Target, the HU family DNA-binding protein from Saccharicrinis aurantiacus: MIEYIITALEDPRNRPNKKYYARPAYKATRTLNDAEQHITKASSLTKAETRGVVISLVDYIKQALLDGENVKIDGLGTFFLRTQSEGKNTEKEVSFRDFKNTTIGFKTDAELRKDVARGAQFRKKPKNK

Starting minibinder: SSPERYFRRLIAQILELGLEGLFFLMKRSDDPRPLIELAASVISAYAQYNPPRAREMAERLARFIREN

Folding the sequences together gives this model.
């Protein structure tokens, strides 16, 4: 169940009128420590072994991205590098120095995205009086 | 077709990719013994998902131990 709050924003085209929007009010951020009990039930690994596997997976993803490879986990998503280059007038002017703003991208798997969208349920966050 | 089947499929991939990460770390480690123990546990857990692939991983681990 996802709680939401209502916020008012002025419409710059029609000023005395406000529009009201629902915004999710997220409760907390869960961590790997919270997930370890769930994962341990699904595998024969201990909590410590589960943590070790996750750390190793993250290192594998980093190394794969640095090797110019994407990492896809079916049911979760795909990790990839995102980067930009400046345009040049000729092919001869292009060099590795033109790459800028290299970051890690993540694209969610369609199955996960559909499951979350289908299962999402919302309720208004209780007000304090 | 169940949420359990979806989750098991995801866990199997995490175990396999995590194991690939462990092999990489073992090659870079000054003392790979704790990583070898973890890899053995992961292979054993992974065997419930894909026994032939788990056997391949076990053979790969044995080769690493002989060579290091």
């Amino acid at each position: 169940m996802i709680e939401y709050i209502i916020t008012a924003l002025e419409d710059p085209r029609n000023r005395p009128n406000k529009k009201y929007y629902a915004r999710p009010a997220y409760k907390a951020t869960r961590t790997l420590n919270d997930a370890e009990q769930h994962i341990t039930k699904a595998s024969s690994l201990t909590k410590a072994e589960t943590r070790g596997v996750v750390i190793s997976l993250v290192d594998y993803i980093k190394q794969a991205l640095l090797d110019g490879e994407n990492v896809k986990i079916d049911g979760l998503g795909t990790f990839f590098l995102r980067t930009q280059s400046e345009g040049k007038n000729t092919e001869k002017e292009v060099s590795f120095r033109d790459f800028k703003n290299t970051t890690i991208g993540f694209k969610t798997d369609a199955e996960l995205r559909k499951d979350v969208a289908r299962g999402a349920q919302f309720r208004k966050k209780p007000k304090n009086k | 077709s169940s949420p359990e089947r979806y989750f098991r499929r995801l866990i199997a991939q995490i175990l396999e990719l995590g194991l690939e990460g462990l092999f990489f770390l073992m090659k870079r480690s000054d003392d790979p013994r704790p990583l070898i123990e973890l890899a053995a546990s992961v292979i054993s857990a992974y065997a419930q998902y894909n026994p032939p692939r788990a056997r391949e991983m076990a053979e790969r681990l044995a080769r690493f131990i002989r060579e290091n």

All structures here are predicted, and every verdict on binding comes from scoring their interfaces, not from measurement.

## Mutant 1: A45V

Problem: What happens when Ala45, in the binder's second helix, becomes valine?

Solution: Computed binding goes up, and A45V enters the working design. Like the alanine, Val45 rests against the target's Leu45. New contacts appear nearby: binder Leu15 meets target Leu45 and Val53, and binder Val42 meets target Glu49. Valine's two extra methyl groups probably help the helices settle around this hydrophobic patch.

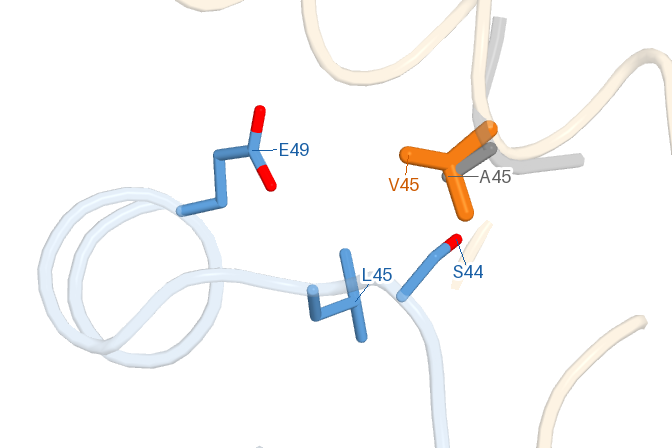
A45V beside target Ser44, Leu45 and Glu49, with the old side chain gray, the new one orange and target residues blue. The close-ups each come from a single predicted structure, whose polar contacts are dashed; a bond that most other predictions lack is treated as absent in the text.

## Mutant 2: Y6H

Problem: How does histidine compare with Tyr6, early in the binder's first helix?

Solution: Predicted affinity is lower, so tyrosine stays. Tyr6 hydrogen-bonds to the backbone of target Gly75 and lies against Gly75 and Glu111. His6 only grazes Glu111, and the salt bridge from binder Arg9 to Glu111 disappears too. Histidine can form hydrogen bonds, but seems too short to make this one.

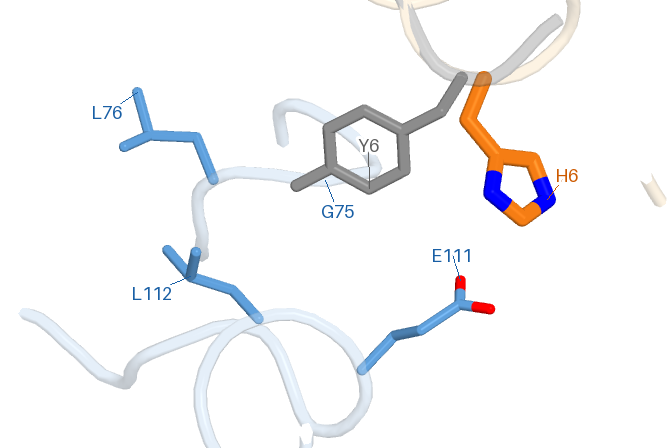
Y6H with target Gly75, Leu76, Glu111 and Leu112.

## Mutant 3: L38N

Problem: What does asparagine do in place of Leu38, in the binder's second helix?

Solution: Computed binding falls sharply, and the mutation is dropped. Leu38 lies against Glu49 and Gly52 on a target helix, where glycine's lack of a side chain leaves backbone open to close nonpolar contact. A polar amide is probably a poor cover for that surface, though the mutant cannot be placed reliably enough to see its contacts.

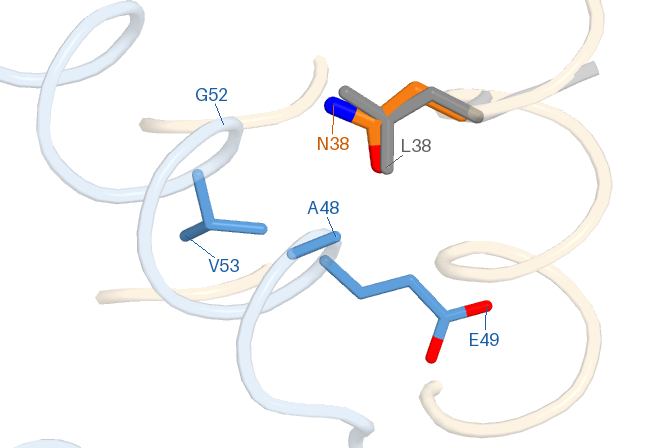
L38N with target Ala48, Glu49, Gly52 and Val53.

## Mutant 4: Y6L

Problem: How does the binder fare with leucine at position 6?

Solution: It is inferior by the score, and Tyr6 remains. Leu6 just brushes target Gly75 and has no side-chain group to hydrogen-bond with its backbone. Binder Arg9 again loses its salt bridge to target Glu111. Both replacements suggest that tyrosine's long ring and terminal hydroxyl organize this corner of the interface.

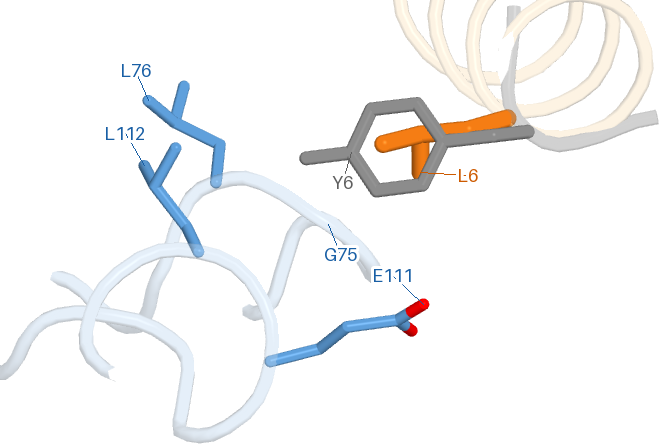
Y6L near target Gly75, Leu76, Glu111 and Leu112.

## Mutant 5: F24K

Problem: What follows from exchanging Phe24, in the binder's first helix, for lysine?

Solution: Predicted affinity is about the same, and the working design keeps Phe24. The phenylalanine touches target Gln63, whereas Lys24 leans on target Tyr60. Trading an aromatic ring for a flexible, charged chain at so little cost suggests a partly exposed position that contributes little.

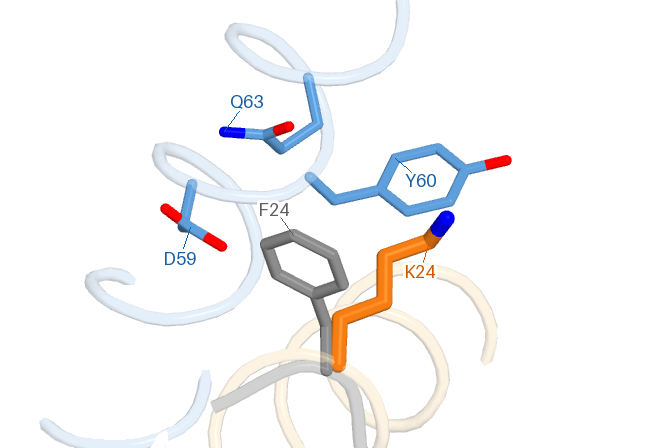
F24K with target Asp59, Tyr60 and Gln63.

## Mutant 6: L38D

Problem: What is the effect of aspartate at binder position 38?

Solution: Computed binding goes down steeply, so Leu38 is retained. The prediction yields no trustworthy arrangement of the complex. As with asparagine, the likely trouble is losing leucine's nonpolar cover over target Glu49 and Gly52. Aspartate would also bring a negative charge close to that of Glu49.

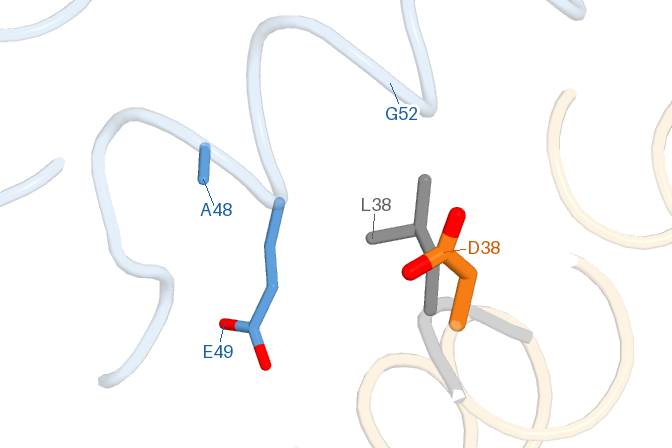
L38D beside target Ala48, Glu49 and Gly52.

## Mutant 7: L10V/L25R

Problem: What do valine at 10 and arginine at 25, both in the binder's first helix, do together?

Solution: The pair is superior by the score, and both mutations join the working design. Leu10 only skims target Ile73, Asp74, Gly75 and Leu76, while the smaller Val10 sits against Gly75. Leu25 touches target Ser56 and Asp59; Arg25 keeps the Ser56 contact and adds a hydrogen bond to it. A closer fit at the loop and a polar partner for serine are both plausible gains, but neither mutation is tested alone.

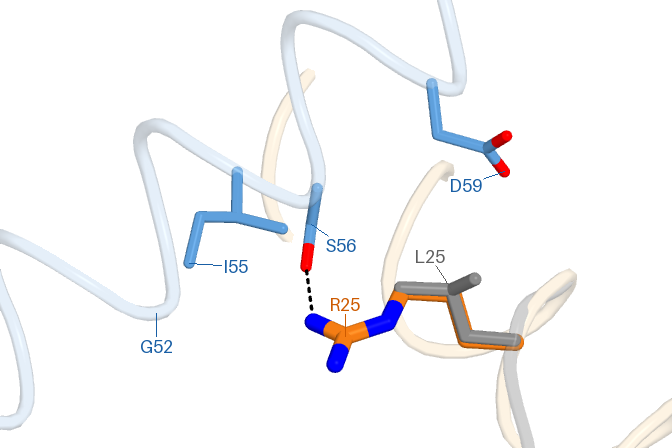
L25R with target Gly52, Ile55, Ser56 and Asp59.

## Mutant 8: Q13K

Problem: How does lysine serve in place of Gln13, midway along the binder's first helix?

Solution: Predicted affinity is much lower, and Gln13 stays. Glutamine lies against target Ile73 and Asp74 and hydrogen-bonds to the Asp74 backbone. Lys13 keeps only the Ile73 contact, and binder Leu17 loses its own contact with Ile73. A positive charge near an aspartate looks attractive, yet no salt bridge forms. The backbone hydrogen bond appears to be what counts.

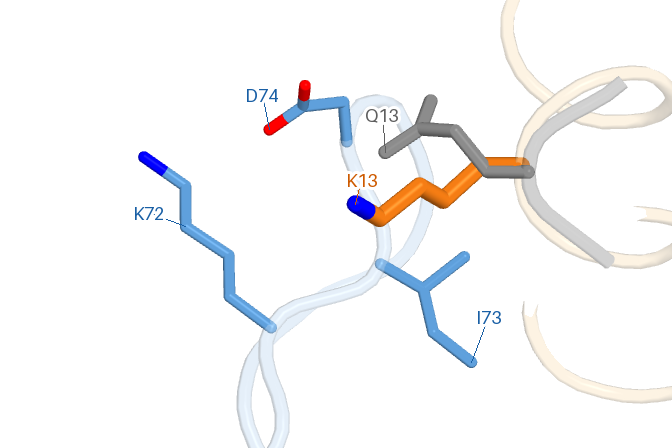
Q13K with target Lys72, Ile73 and Asp74.

## Mutant 9: L17I

Problem: What happens when Leu17, in the binder's first helix, becomes its isomer isoleucine?

Solution: Computed binding goes down, so leucine is kept. Both residues touch target Leu57, Tyr60 and Ile73, and the contacts therefore do not explain the result. Isoleucine branches closer to the backbone and may fit this hydrophobic cluster less comfortably.

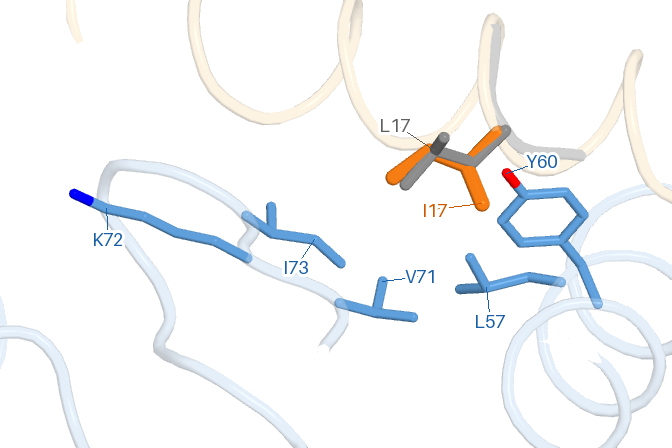
L17I among target Leu57, Tyr60, Val71, Lys72 and Ile73.

## Mutant 10: Q13W/R28A

Problem: What comes of combining tryptophan at 13 with alanine at 28 in the binder's first helix?

Solution: The mutant is far inferior by the score, and neither mutation is adopted. Its position on the target is uncertain. Bulky tryptophan replaces the amide that bonds to the target's Asp74 backbone, while alanine cannot make Arg28's salt bridge to target Asp59. This mutant alone cannot tell us how much each matters.

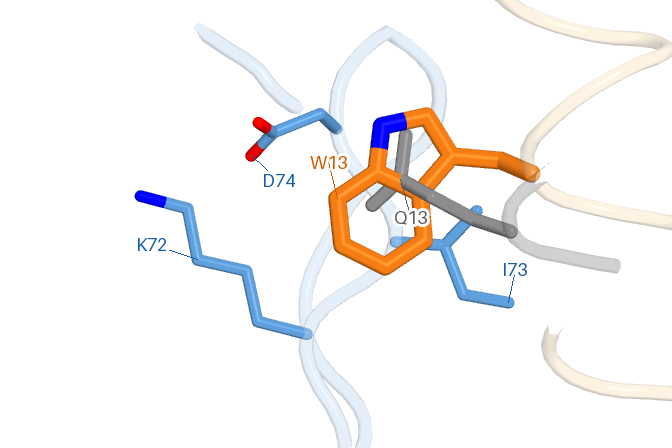
Q13W near target Lys72, Ile73 and Asp74.

## Mutant 11: L15K

Problem: How does the design respond to lysine in place of Leu15, in the binder's first helix?

Solution: Predicted affinity drops a long way, and Leu15 is retained. Leucine nestles against target Leu45 and Val53, both nonpolar. The lysine mutant has no dependable docked structure, but burying a charge between those residues would be expected to cost a great deal.

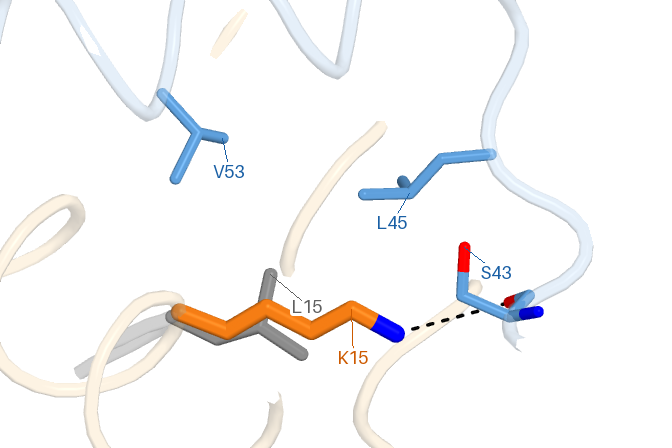
L15K with target Ser43, Leu45 and Val53.

## Mutant 12: Q13L

Problem: What does leucine do at binder position 13?

Solution: Computed binding goes down sharply, leaving Gln13 in place. The model cannot settle how the partners meet. Leucine is near glutamine in size and could plausibly touch target Ile73, but its side chain cannot bond to the Asp74 backbone. As with lysine, losing that bond is the likely cause.

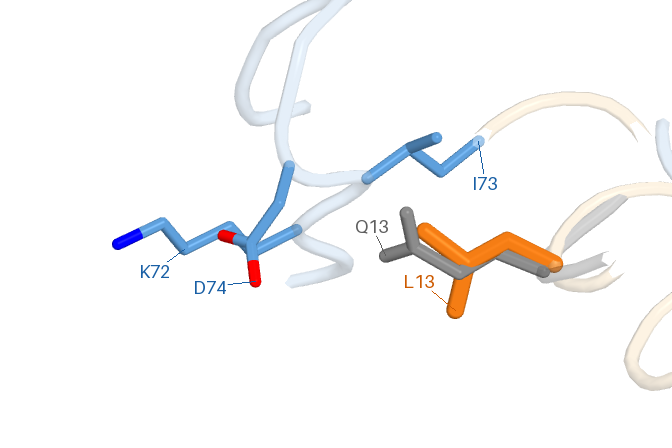
Q13L, laid onto the earlier design's pose, with target Lys72, Ile73 and Asp74.

## Mutant 13: R28F

Problem: What is the result of replacing the binder's Arg28 with phenylalanine?

Solution: The mutant is about level by the score, and Arg28 stays. The salt bridge to target Asp59 is gone, and Phe28 finds no consistent partner on the target. The bridge seems to be worth little, as is common for ion pairs exposed to water.

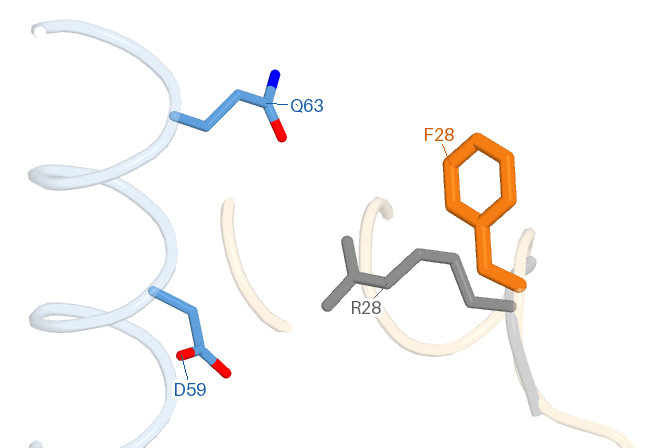
R28F with target Asp59 and Gln63.

## Mutant 14: L15F/L38F

Problem: How does the binder fare with phenylalanine at both 15 and 38, one in each helix?

Solution: Predicted affinity is far lower, so both leucines remain. Leu15 fits against target Leu45 and Val53, and Leu38 against target Glu49 and Gly52. With the two rings, no convincing complex emerges. The side chains are still hydrophobic, which points to size or shape, although either mutation or both could be responsible.

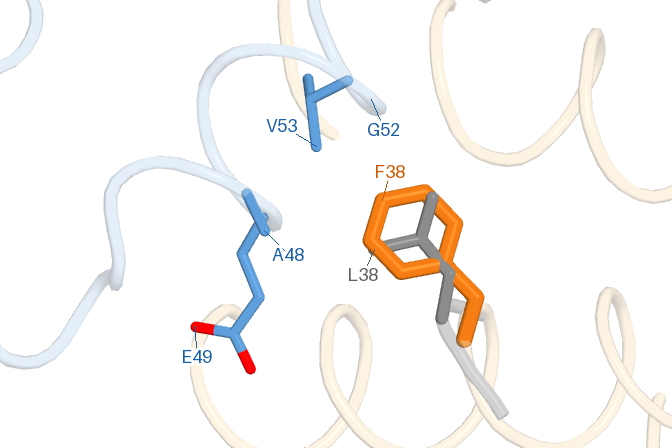
L38F beside target Ala48, Glu49, Gly52 and Val53.

## Mutant 15: L22M

Problem: What happens when Leu22, in the binder's first helix, becomes methionine?

Solution: Computed binding goes up, and L22M is carried into the working design. Leu22 touches only Ser56 on the target, while Met22 reaches Val53 as well. A longer, unbranched and flexible side chain can presumably follow the surface to that hydrophobic neighbor.

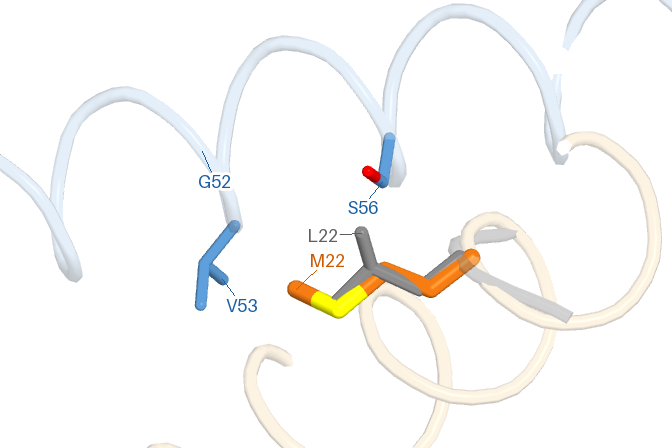
L22M with target Gly52, Val53 and Ser56.

## Mutant 16: L15V/M22Y

Problem: What do valine at binder position 15 and tyrosine at 22 do in combination?

Solution: Computed binding falls heavily, and the working design keeps Leu15 and Met22. The shorter Val15 hardly reaches target Leu45 and Val53. Tyr22 keeps target Ser56 but trades Val53 for Gly52, and binder Leu38 loses both Glu49 and Gly52 on the target. Valine may leave a gap while tyrosine crowds out Leu38, but their effects cannot be separated.

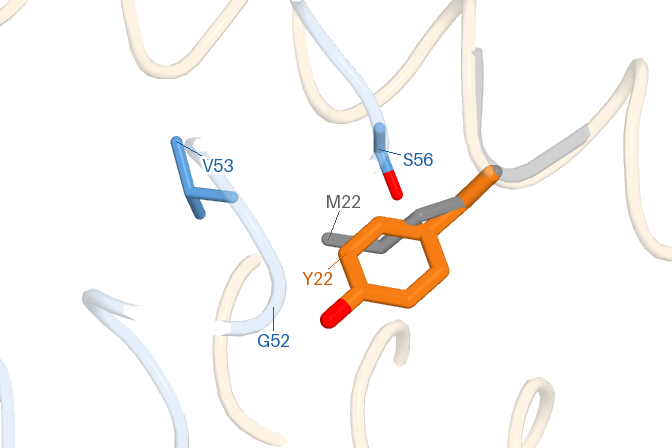
M22Y near target Gly52, Val53 and Ser56.

## Mutant 17: Q13H

Problem: How does histidine compare with glutamine at binder position 13?

Solution: It is inferior by the score, so Gln13 stays. His13 preserves the contacts with target Ile73 and Asp74, including the backbone hydrogen bond, which may be why it costs less than lysine or leucine. However, binder Phe7 loses target Ser43, and binder Leu17 loses target Ile73. The rigid ring perhaps makes its bond only by shifting the helix.

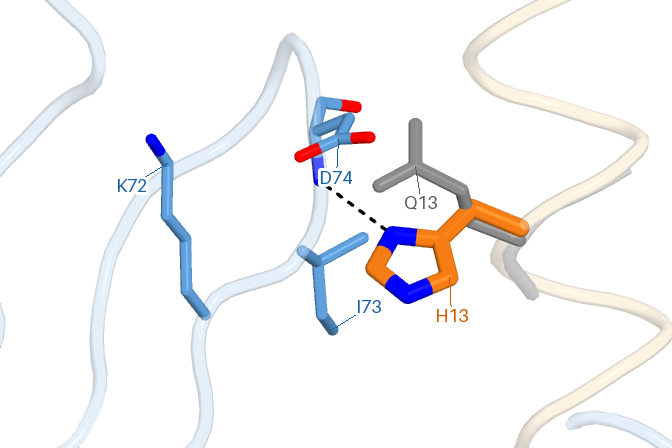
Q13H with target Lys72, Ile73 and Asp74.

## Mutant 18: R28N

Problem: What does asparagine do at binder position 28?

Solution: Predicted affinity is essentially unchanged, and Arg28 is kept. The short, neutral Asn28 gives up the salt bridge to target Asp59 and makes no lasting contact in its place. Two very different replacements now suggest that the bridge is dispensable. That makes Trp13 the likelier culprit in Q13W/R28A, though alanine at 28 is never tested alone.

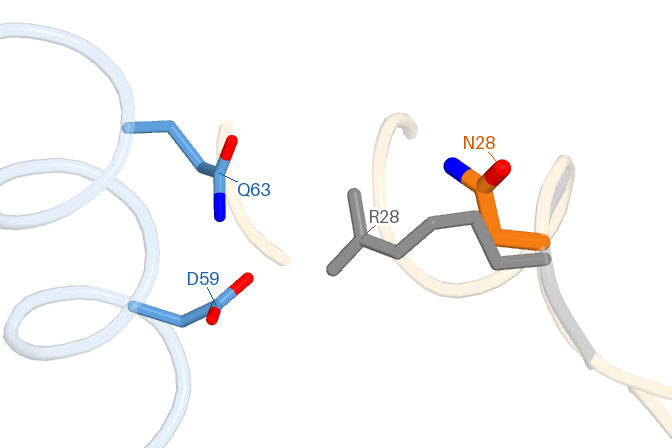
R28N beside target Asp59 and Gln63.

## Mutant 19: F24S

Problem: What follows when the binder's Phe24 becomes serine?

Solution: Computed binding holds roughly steady, and Phe24 remains. In the current working design its ring lies against target Tyr60, whereas Ser24 only grazes target Asp59. Binder Ile11 also loses contact with target Leu45, with no evident penalty. Together with lysine, serine marks position 24 as tolerant.

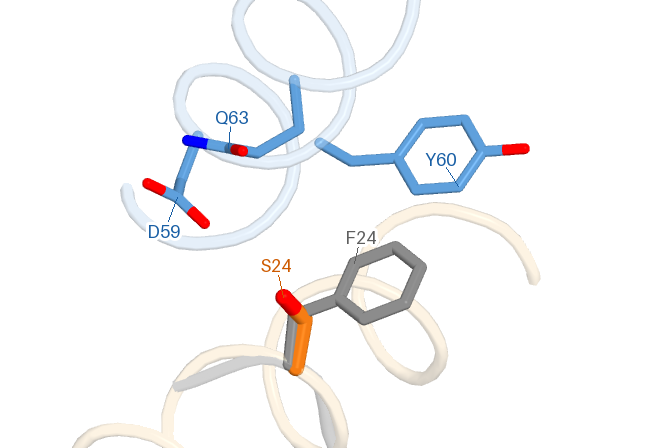
F24S with target Asp59, Tyr60 and Gln63.

## What the target asks of a binder

The best design carries L10V/L22M/L25R/A45V. Its predicted affinity is far higher than that of the starting design, and its interface is modelled with confidence.

Final sequence: SSPERYFRRVIAQILELGLEGMFFRMKRSDDPRPLIELAASVISVYAQYNPPRAREMAERLARFIREN

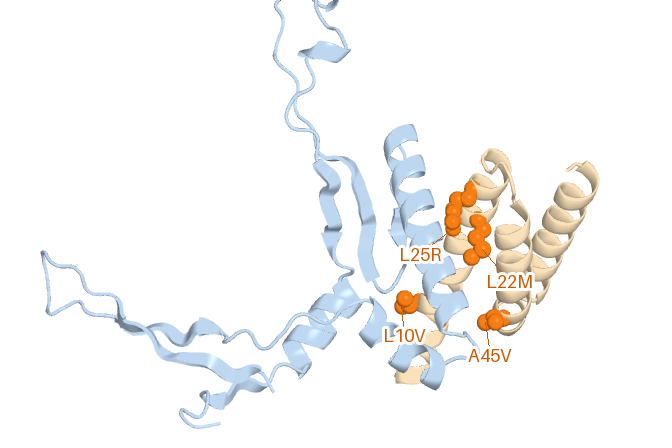
The whole final complex, with the target pale blue, the binder pale orange and the side chains that differ from the start as orange spheres.

The predictions favor well-fitted, nonpolar side chains over the target's Leu45, Gly52 and Val53. On the binder, that means leucine at 15 and 38, methionine at 22 and valine at 45. Binder Leu17 covers a second hydrophobic cluster, formed by target Leu57, Tyr60 and Ile73, where even isoleucine scores less well.

At the target's Asp74 and Gly75 loop, the predictions favor side chains that hydrogen-bond to the backbone: binder Gln13 for Asp74 and Tyr6 for Gly75. Tyr6 also appears to support the salt bridge from binder Arg9 to target Glu111. Binder Val10 against target Gly75 and Arg25 bonded to target Ser56 are favored as a pair. Binder positions 24 and 28 accept quite different side chains with little computed effect.

The changes to avoid, by these predictions, are a charge at binder position 15, a polar or acidic residue at 38, shorter replacements for Tyr6 and, above all at 13, side chains that give up the backbone hydrogen bond. Aromatic rings at 15, 22 or 38 and valine at 15 also call for caution, although they appear only in double mutants.